Learning a nanobody interface on a leucine-rich repeat protein, one variant at a time

The most distinctive feature of this site is a loop phenylalanine on the target, which two side chains from the nanobody's second binding loop packed against. It belongs to a BspA family leucine-rich repeat surface protein from Olsenella sp. AM30-3LB, and the chain studied may be only one domain of it. No laboratory measurement was made: the structures are computed, and each effect was called from how a structure prediction model rated the interface.

Target sequence: HFDTSQVTDMRWMFRGCESLTSLDVSSFDTSEVTDMDYMFYDCRSLTLLDVSHFDTSKVTSMRNMFYDCSSLNKITFGDKFVIN

Starting nanobody sequence: QVQLVESGGGSVQAGGSLRLSCAASGSISSIRAMGWFRQAPGKEREGVAALLPGFGLKYYADSVKGRFTVSLDNAKNTVYLQMNSLKPEDTALYYCAAFQNKEIELGVESAYDYWGQGTQVTVSA

This is the structural model for those sequences.
Amino acid sequence: HFDTSQVTDMRWMFRGCESLTSLDVSSFDTSEVTDMDYMFYDCRSLTLLDVSHFDTSKVTSMRNMFYDCSSLNKITFGDKFVIN
Amino acid sequence: QVQLVESGGGSVQAGGSLRLSCAASGSISSIRAMGWFRQAPGKEREGVAALLPGFGLKYYADSVKGRFTVSLDNAKNTVYLQMNSLKPEDTALYYCAAFQNKEIELGVESAYDYWGQGTQVTVSA
């Protein structure tokens, strides 16, 4: 369990996690995050991702958040996952 | 309501190319994914390609990888399917689809909320 309640920048957070087949981010508090660019860059083995707990209301950029996630085919978004 | 209008279908000989277009209009601000599906005579509709706008994620069915490319023009709200090295088995009615809901499985048609009328692609030997 990471306390992310004051984190504002999650750019590149899981960059290059090429071997991960699963990733549990359900404990992340994203309510103060402003930037998620490339957050899951190159997570090539990840097949699904549950981001239903993400609050993106303060996020100003999500450029290429799933870039090169070549195995990813199922994503769950939450009610607070807005795209600006 | 989202409206999707496909165009660019036609007849081509094997080895040829076609570019399909799908223009989106209406309540488009919350579209999370757009994709292409196809249905050959006597077969189930299957996913061909999809993308999540802005997120850098593209999906391709194994049967079209390396030959088809999906892309988006945000200014025109139009998704394209560039089809190269076409084969007779690519003959099908091609549909554009859009997703706005919470859970997407990119190649699975039940995940998509809005559909176009389809455009015919015929590839002769």

Residues are numbered sequentially along each chain, so nanobody numbers may differ from antibody schemes. The phenylalanine is the target's Phe66. Around it lay target residues Met62, Met65, Phe77, Phe81 and Ile83, a largely greasy surface. Beside them ran a strand holding Lys74, Ile75 and Thr76, and Asp79 added a negative charge. In the starting model, CDR2 of the nanobody covered the greasy patch with Phe55 and Leu57. CDR3 lay along the strand, with Lys102 and Glu103 forming salt bridges to the target's Asp79 and Lys74. This was the first baseline.

The first variant carried R32Q/F55W/I104L. In the baseline, Arg32 in CDR1 packed on the target's Phe77, and its side chain hydrogen-bonded to the backbone of Phe81. Phe55 in CDR2 packed on Met62, Met65, Phe66, Phe81 and Ile83, while Ile104 in CDR3 packed on Ile75. The modelled interface deteriorated, and the baseline stayed as it was. The model did not settle on a trustworthy placement for the new residues, so the contacts cannot say which substitution was responsible.

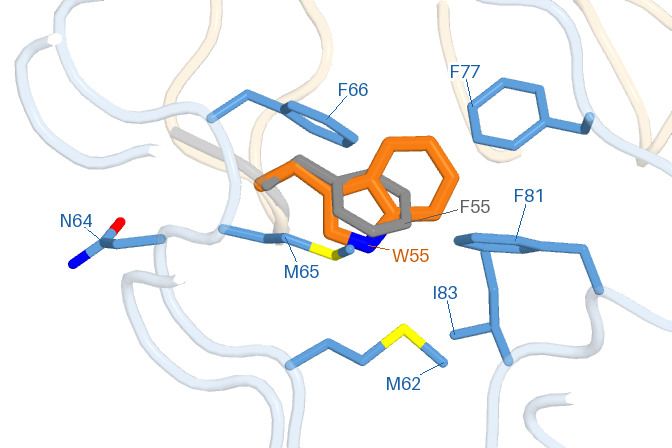
Close-up of F55W, with the old side chain in gray, the new one in orange and target residues in blue, including Met62, Met65, Phe66 and Phe81. Each close-up shows one of several predicted models, with close polar atoms joined by dashes; the text counts only contacts that most of the models share.

The next variant, L57F/K102L/L106F, changed one CDR2 residue and two in CDR3. Leu57 packed on the target's Phe66, Cys69 and Leu72, Lys102 paired with Asp79, and Leu106 packed on Asn73. Predicted binding was stronger, and all three substitutions were carried forward. Phe57 kept the contacts of its predecessor. Leu102 gave up the salt bridge but packed on Phe77 and Gly78, and Phe106 reached Leu72 and Ile75 as well as Asn73. Greater nonpolar contact probably helped, though the three effects cannot be separated.

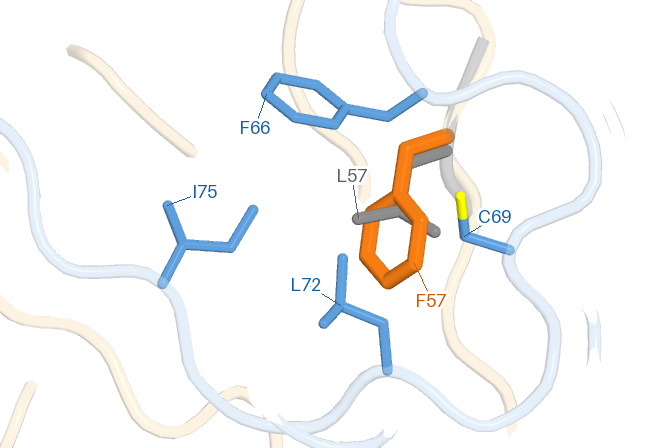
Close-up of L57F, with target residues Phe66, Cys69, Leu72 and Ile75.

F99T came next, at a CDR3 position where the phenylalanine had no steady contact with the target. Computed binding went up, and Thr99 joined the baseline. The threonine did not touch the target either. Elsewhere, the binder's Leu52 now packed on Ile75 and Phe77, and Ile104 also reached Phe77, while Glu103 lost a hydrogen bond to Thr76. These shifts accompanied the gain, but the contacts do not show how position 99 caused it.

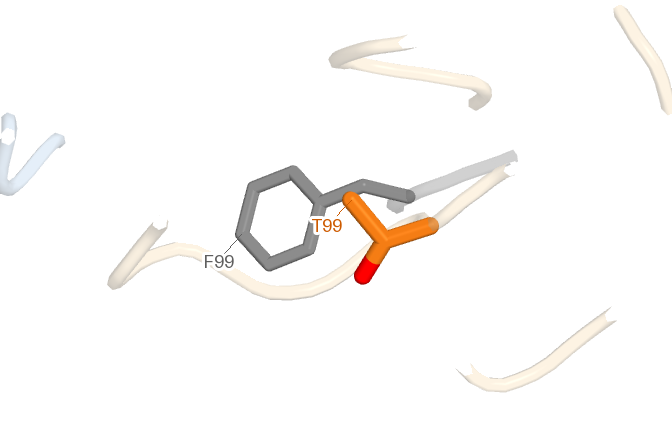
Close-up of F99T, where no target residue is close enough to be drawn.

F106W then tested a larger aromatic ring in CDR3. Phe106 packed on the target's Leu72, Asn73, Lys74 and Ile75, and its backbone hydrogen-bonded to that of Asn73. Predicted affinity decreased sharply, so Phe106 was kept. The tryptophan still packed on Leu72, Asn73 and Ile75, but contact with Lys74 and the backbone hydrogen bond were gone. The extra bulk may have been too much for this spot.

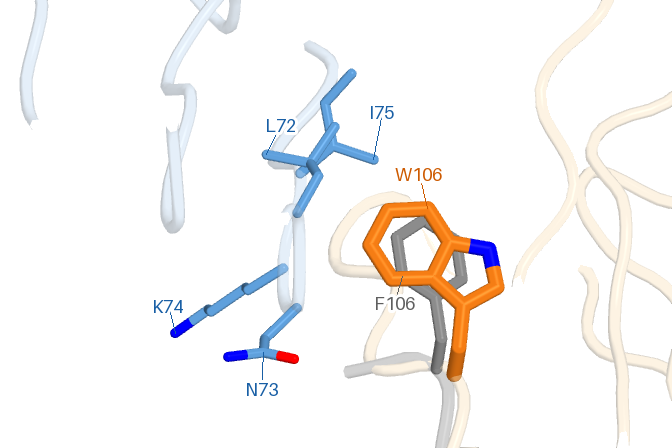
Close-up of F106W, with target residues Leu72, Asn73, Lys74 and Ile75.

F55L returned to the centre of CDR2. Phe55 packed on Met62, Met65, Phe66, Phe81 and Ile83, and its backbone hydrogen-bonded to Met65 and Phe66. The modelled interface improved, and Leu55 was carried forward. It held every one of those contacts and added packing on the target's Phe77. A plausible reason is that leucine is smaller than phenylalanine yet just as free of polar groups, which would suit a nonpolar pocket.

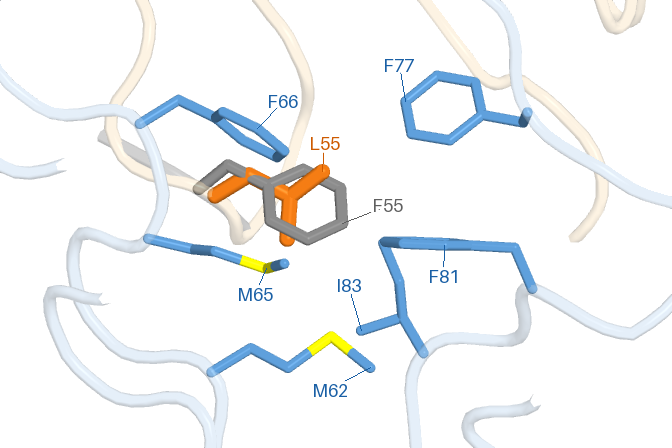
Close-up of F55L, with target residues Met62, Met65, Phe66, Phe77, Phe81 and Ile83.

The variant G54L/L55I/Y59N altered three CDR2 residues. Gly54 only grazed Met62, Leu55 sat across the greasy patch as just described, and Tyr59 lightly met Leu72 and Asn73. Computed binding went down by a wide margin, and the baseline was retained. Leu54 packed on Phe81 and Ile83, and Asn59 formed a side-chain hydrogen bond to the backbone of Leu72. Against that, Ile55 kept only Phe66 and Phe81, and Arg32 lost its contacts with Phe77 and Phe81. The losses probably outweighed the gains, but no single substitution can be blamed.

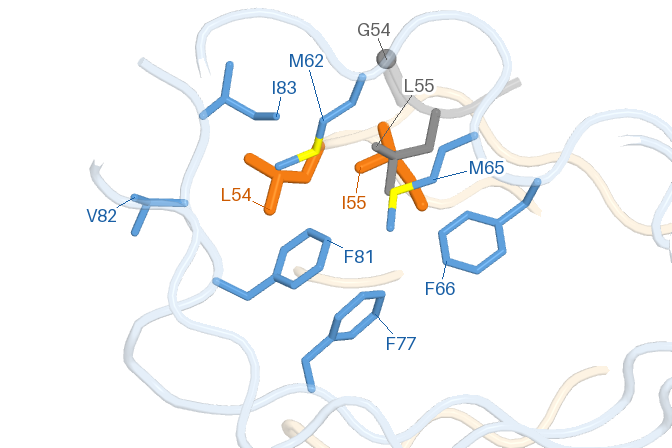
Close-up of L55I and G54L, with target residues including Met62, Phe66, Phe81 and Ile83.

L52Q exchanged a nonpolar CDR2 side chain for a polar one of similar length. Leu52 packed on the target's Ile75 and Phe77. Predicted binding was far weaker, and Leu52 stayed. Gln52 still met Phe77 but not Ile75, and Arg32 again lost its contacts with Phe77 and Phe81. An amide placed against greasy neighbours likely pays a cost for shedding water without a polar partner in return.

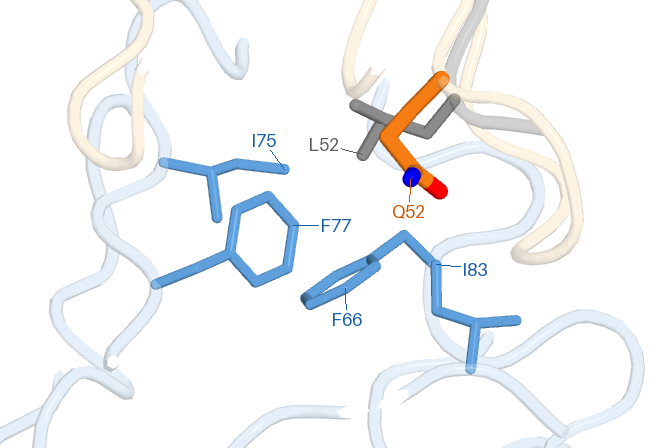
Close-up of L52Q, with target residues Phe66, Ile75, Phe77 and Ile83.

Next came L55F/I104V/F106D, spanning CDR2 and CDR3. Leu55 covered the greasy patch, Ile104 packed on Phe77 while its backbone bonded to that of Ile75, and Phe106 packed along Leu72 to Ile75. The modelled interface deteriorated severely, and none of the three was adopted. Phe55 kept the packing but not the backbone hydrogen bonds, and Val104 kept its contacts. Asp106 retained only the backbone bond to Asn73. Losing that packing to a charged side chain is a likely contributor, though the variant does not isolate it.

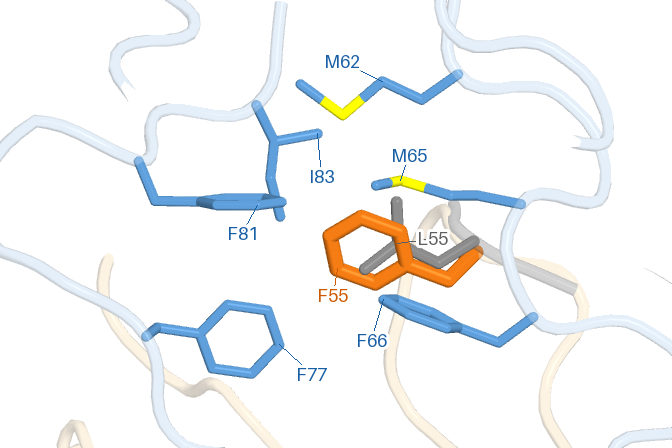
Close-up of L55F, with target residues Met62, Met65, Phe66, Phe77, Phe81 and Ile83.

L55H tested position 55 by itself. Leu55 packed on six target residues, from Met62 to Ile83, and held backbone hydrogen bonds to Met65 and Phe66. Predicted affinity dropped heavily, leaving the baseline unchanged. His55 preserved the backbone bonds but packed only on Met62, Phe66 and Phe81. Its polar ring was probably a poor match for surroundings that offer mostly nonpolar contact.

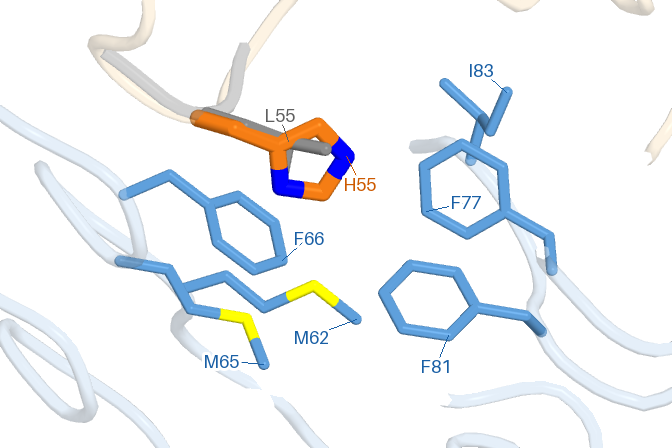
Close-up of L55H, with target residues Met62, Met65, Phe66, Phe77, Phe81 and Ile83.

F106L put the starting design's leucine back into the current baseline. Phe106 packed on Leu72, Asn73, Lys74 and Ile75. Computed binding went down, clearly though not drastically, and Phe106 remained. Leu106 kept the backbone hydrogen bond to Asn73 but packed on that residue alone. The smaller side chain probably covered too little of the strand.

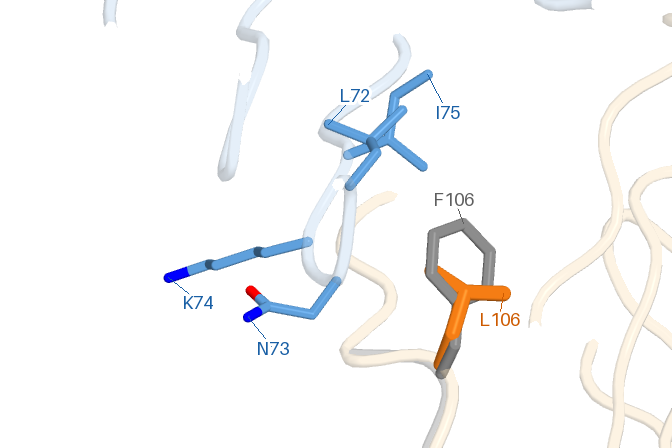
Close-up of F106L, with target residues Leu72, Asn73, Lys74 and Ile75.

G54Y placed a large aromatic residue where Gly54 had only grazed the target's Met62. Predicted binding was essentially unchanged, and the baseline kept its glycine. Tyr54 packed on Ile83, while neighbouring Leu55 lost its packing on Met65. One contact gained and one lost may roughly have cancelled.

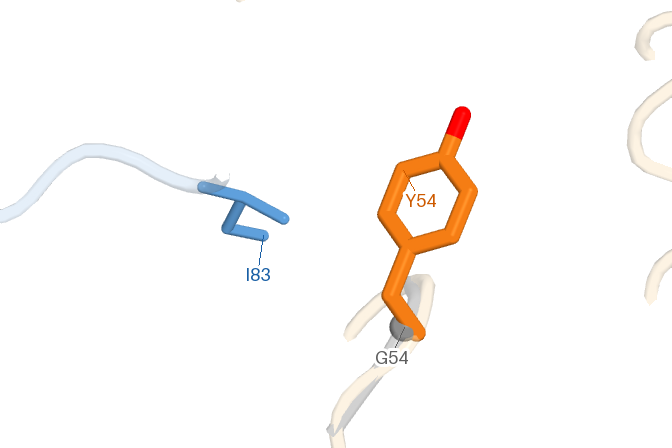
Close-up of G54Y, with target residue Ile83.

L52T/G54N/L55I changed three CDR2 residues together. Leu52 packed on Ile75 and Phe77, Gly54 grazed Met62, and Leu55 spanned the greasy patch. The modelled interface was much worse, and all three substitutions were dropped. Thr52 had no steady contact with the target, Asn54 remained at its edge, and Ile55 lost Met65 and Phe81 while keeping its backbone hydrogen bonds. Reduced nonpolar packing fits the result, but the shares of the three remain unknown.

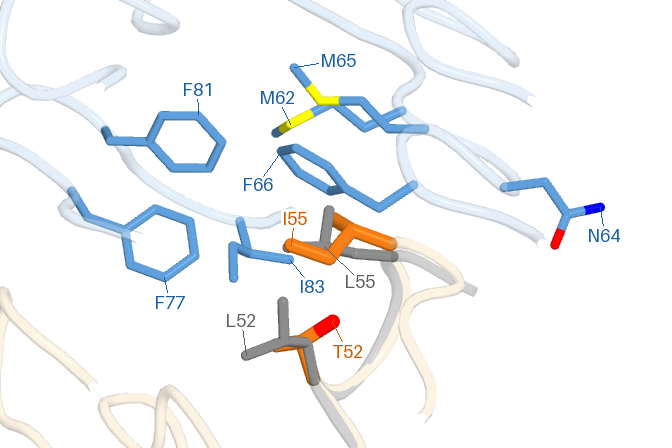
Close-up of L55I and L52T, with target residues including Met62, Phe66, Phe77 and Ile83.

L55Y/G56Y/I104R combined two tyrosines in CDR2 with an arginine in CDR3. Leu55 held the greasy patch, Gly56 brushed Asn64, Phe66 and Tyr67, and Ile104 packed on Phe77. Predicted affinity decreased greatly, and the baseline stood. Tyr55 lost the backbone hydrogen bonds and its packing on Met65 and Phe77, and Tyr56 met only Asn64, lightly. Arg104 kept its predecessor's contacts, yet Arg32 lost its own. Added polarity and bulk may have disturbed the fit, without showing which substitution mattered most.

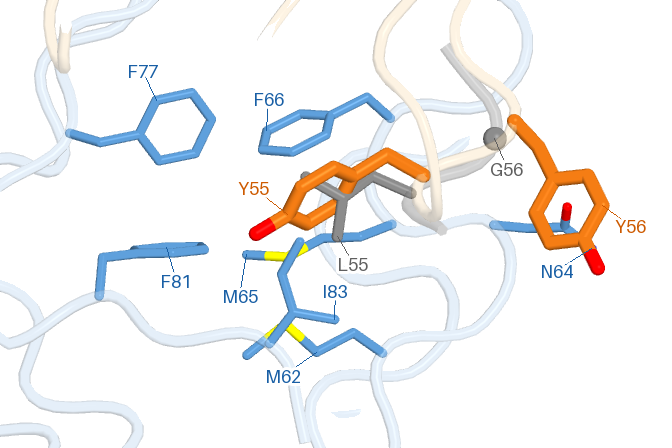
Close-up of L55Y and G56Y, with target residues including Met62, Asn64, Phe66 and Phe81.

L102I was a subtle swap in CDR3 between side chains with the same number of atoms. Leu102 packed on Phe77 and Gly78, and its backbone hydrogen-bonded to that of Phe77. Even so, predicted binding was much weaker, and Leu102 was kept. Ile102 retained the backbone bond and Phe77 but lost Gly78, and Arg32 lost its hydrogen bond to the backbone of Phe81. Polarity hardly differs here, so the shape of the side chain is the likelier cause.

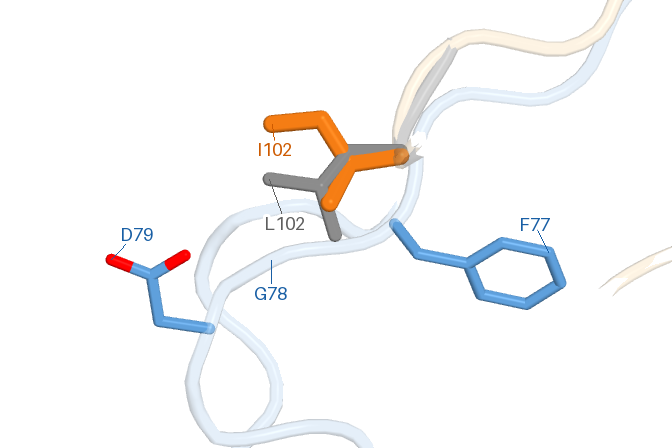
Close-up of L102I, with target residues Phe77, Gly78 and Asp79.

E103P/I104R/E105P rewrote a stretch of CDR3. Glu103 lightly touched Lys74, Ile75 and Thr76, Ile104 packed on Phe77 and made a backbone bond to Ile75, and Glu105 packed on Lys74. Computed binding fell steeply, and the original stretch was restored. The whole nanobody shifted on the target. Neither proline had a steady contact, and Arg104 hydrogen-bonded to the backbone of Phe77 in place of the bond to Ile75. Proline's rigidity may have disrupted the loop, although the arginine could also have contributed.

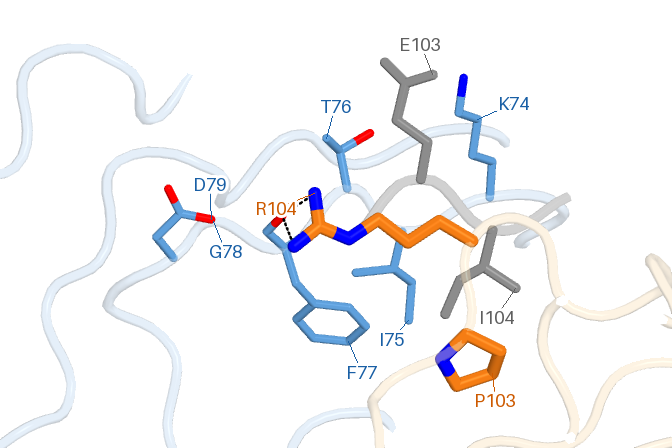
Close-up of I104R and E103P, with target residues including Lys74, Ile75, Thr76 and Phe77.

F106Y added a single hydroxyl to the ring of Phe106, which packed on Leu72, Asn73, Lys74 and Ile75. The modelled interface deteriorated strongly, so the phenylalanine stayed. Tyr106 kept the backbone hydrogen bond to Asn73 but packed only on Ile75, and the binder's Leu52 and Leu55 each lost a contact. The added polar group probably suited this packed position poorly.

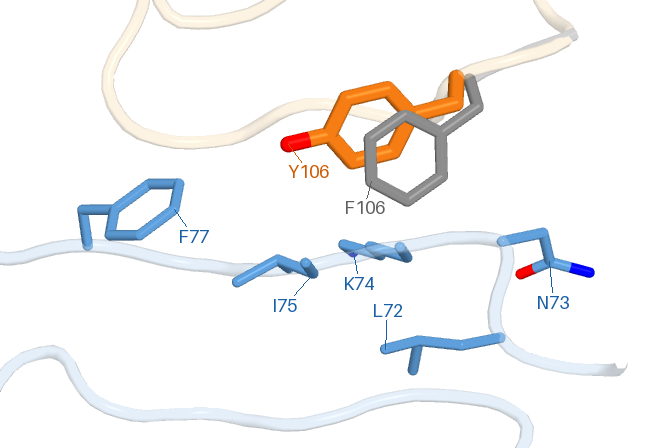
Close-up of F106Y, with target residues Leu72, Asn73, Lys74, Ile75 and Phe77.

The best design overall was therefore the baseline established by F55L. It carried F55L, L57F, F99T, K102L and L106F, and its predicted binding was far stronger than that of the starting nanobody.

Final nanobody sequence: QVQLVESGGGSVQAGGSLRLSCAASGSISSIRAMGWFRQAPGKEREGVAALLPGLGFKYYADSVKGRFTVSLDNAKNTVYLQMNSLKPEDTALYYCAATQNLEIEFGVESAYDYWGQGTQVTVSA

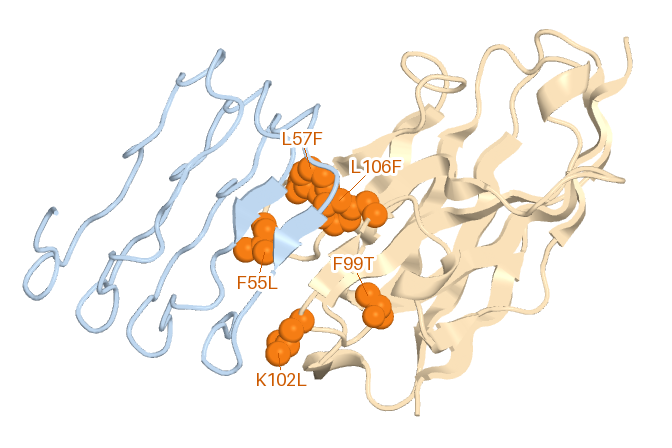
The whole final complex, with the target in pale blue, the nanobody in pale orange and the side chains that differ from the start as orange spheres.

Taken together, the predictions favor a binder that meets this target with well-fitted nonpolar side chains. Position 55 carried the centre of the interface, over Met62, Phe66, Phe81 and their neighbours. Leucine was favored there over phenylalanine and histidine in direct comparisons, while isoleucine and tyrosine did poorly only in company with other changes. Position 52 called for a nonpolar side chain near Ile75 and Phe77, since glutamine alone was costly. At position 106, phenylalanine was preferred to leucine, tryptophan and tyrosine, which points to a nonpolar ring of just that size along Leu72 to Ile75.

Position 102 favored leucine over isoleucine against Phe77 and Gly78. Its advantage over the original lysine is less certain, because that change arrived with two others, as did Phe57. Thr99 helped in the model for reasons the contacts leave open, and position 54 tolerated tyrosine without benefit. Arg32 is worth preserving for its contacts with Phe77 and Phe81, which vanished in several weaker variants, though its own replacement was never tested alone. What the predictions advise against is polar or charged groups at the buried nonpolar positions, and extra bulk at position 106. Prolines in the 103 to 105 stretch also call for caution, with the doubt that they were tried only alongside an arginine.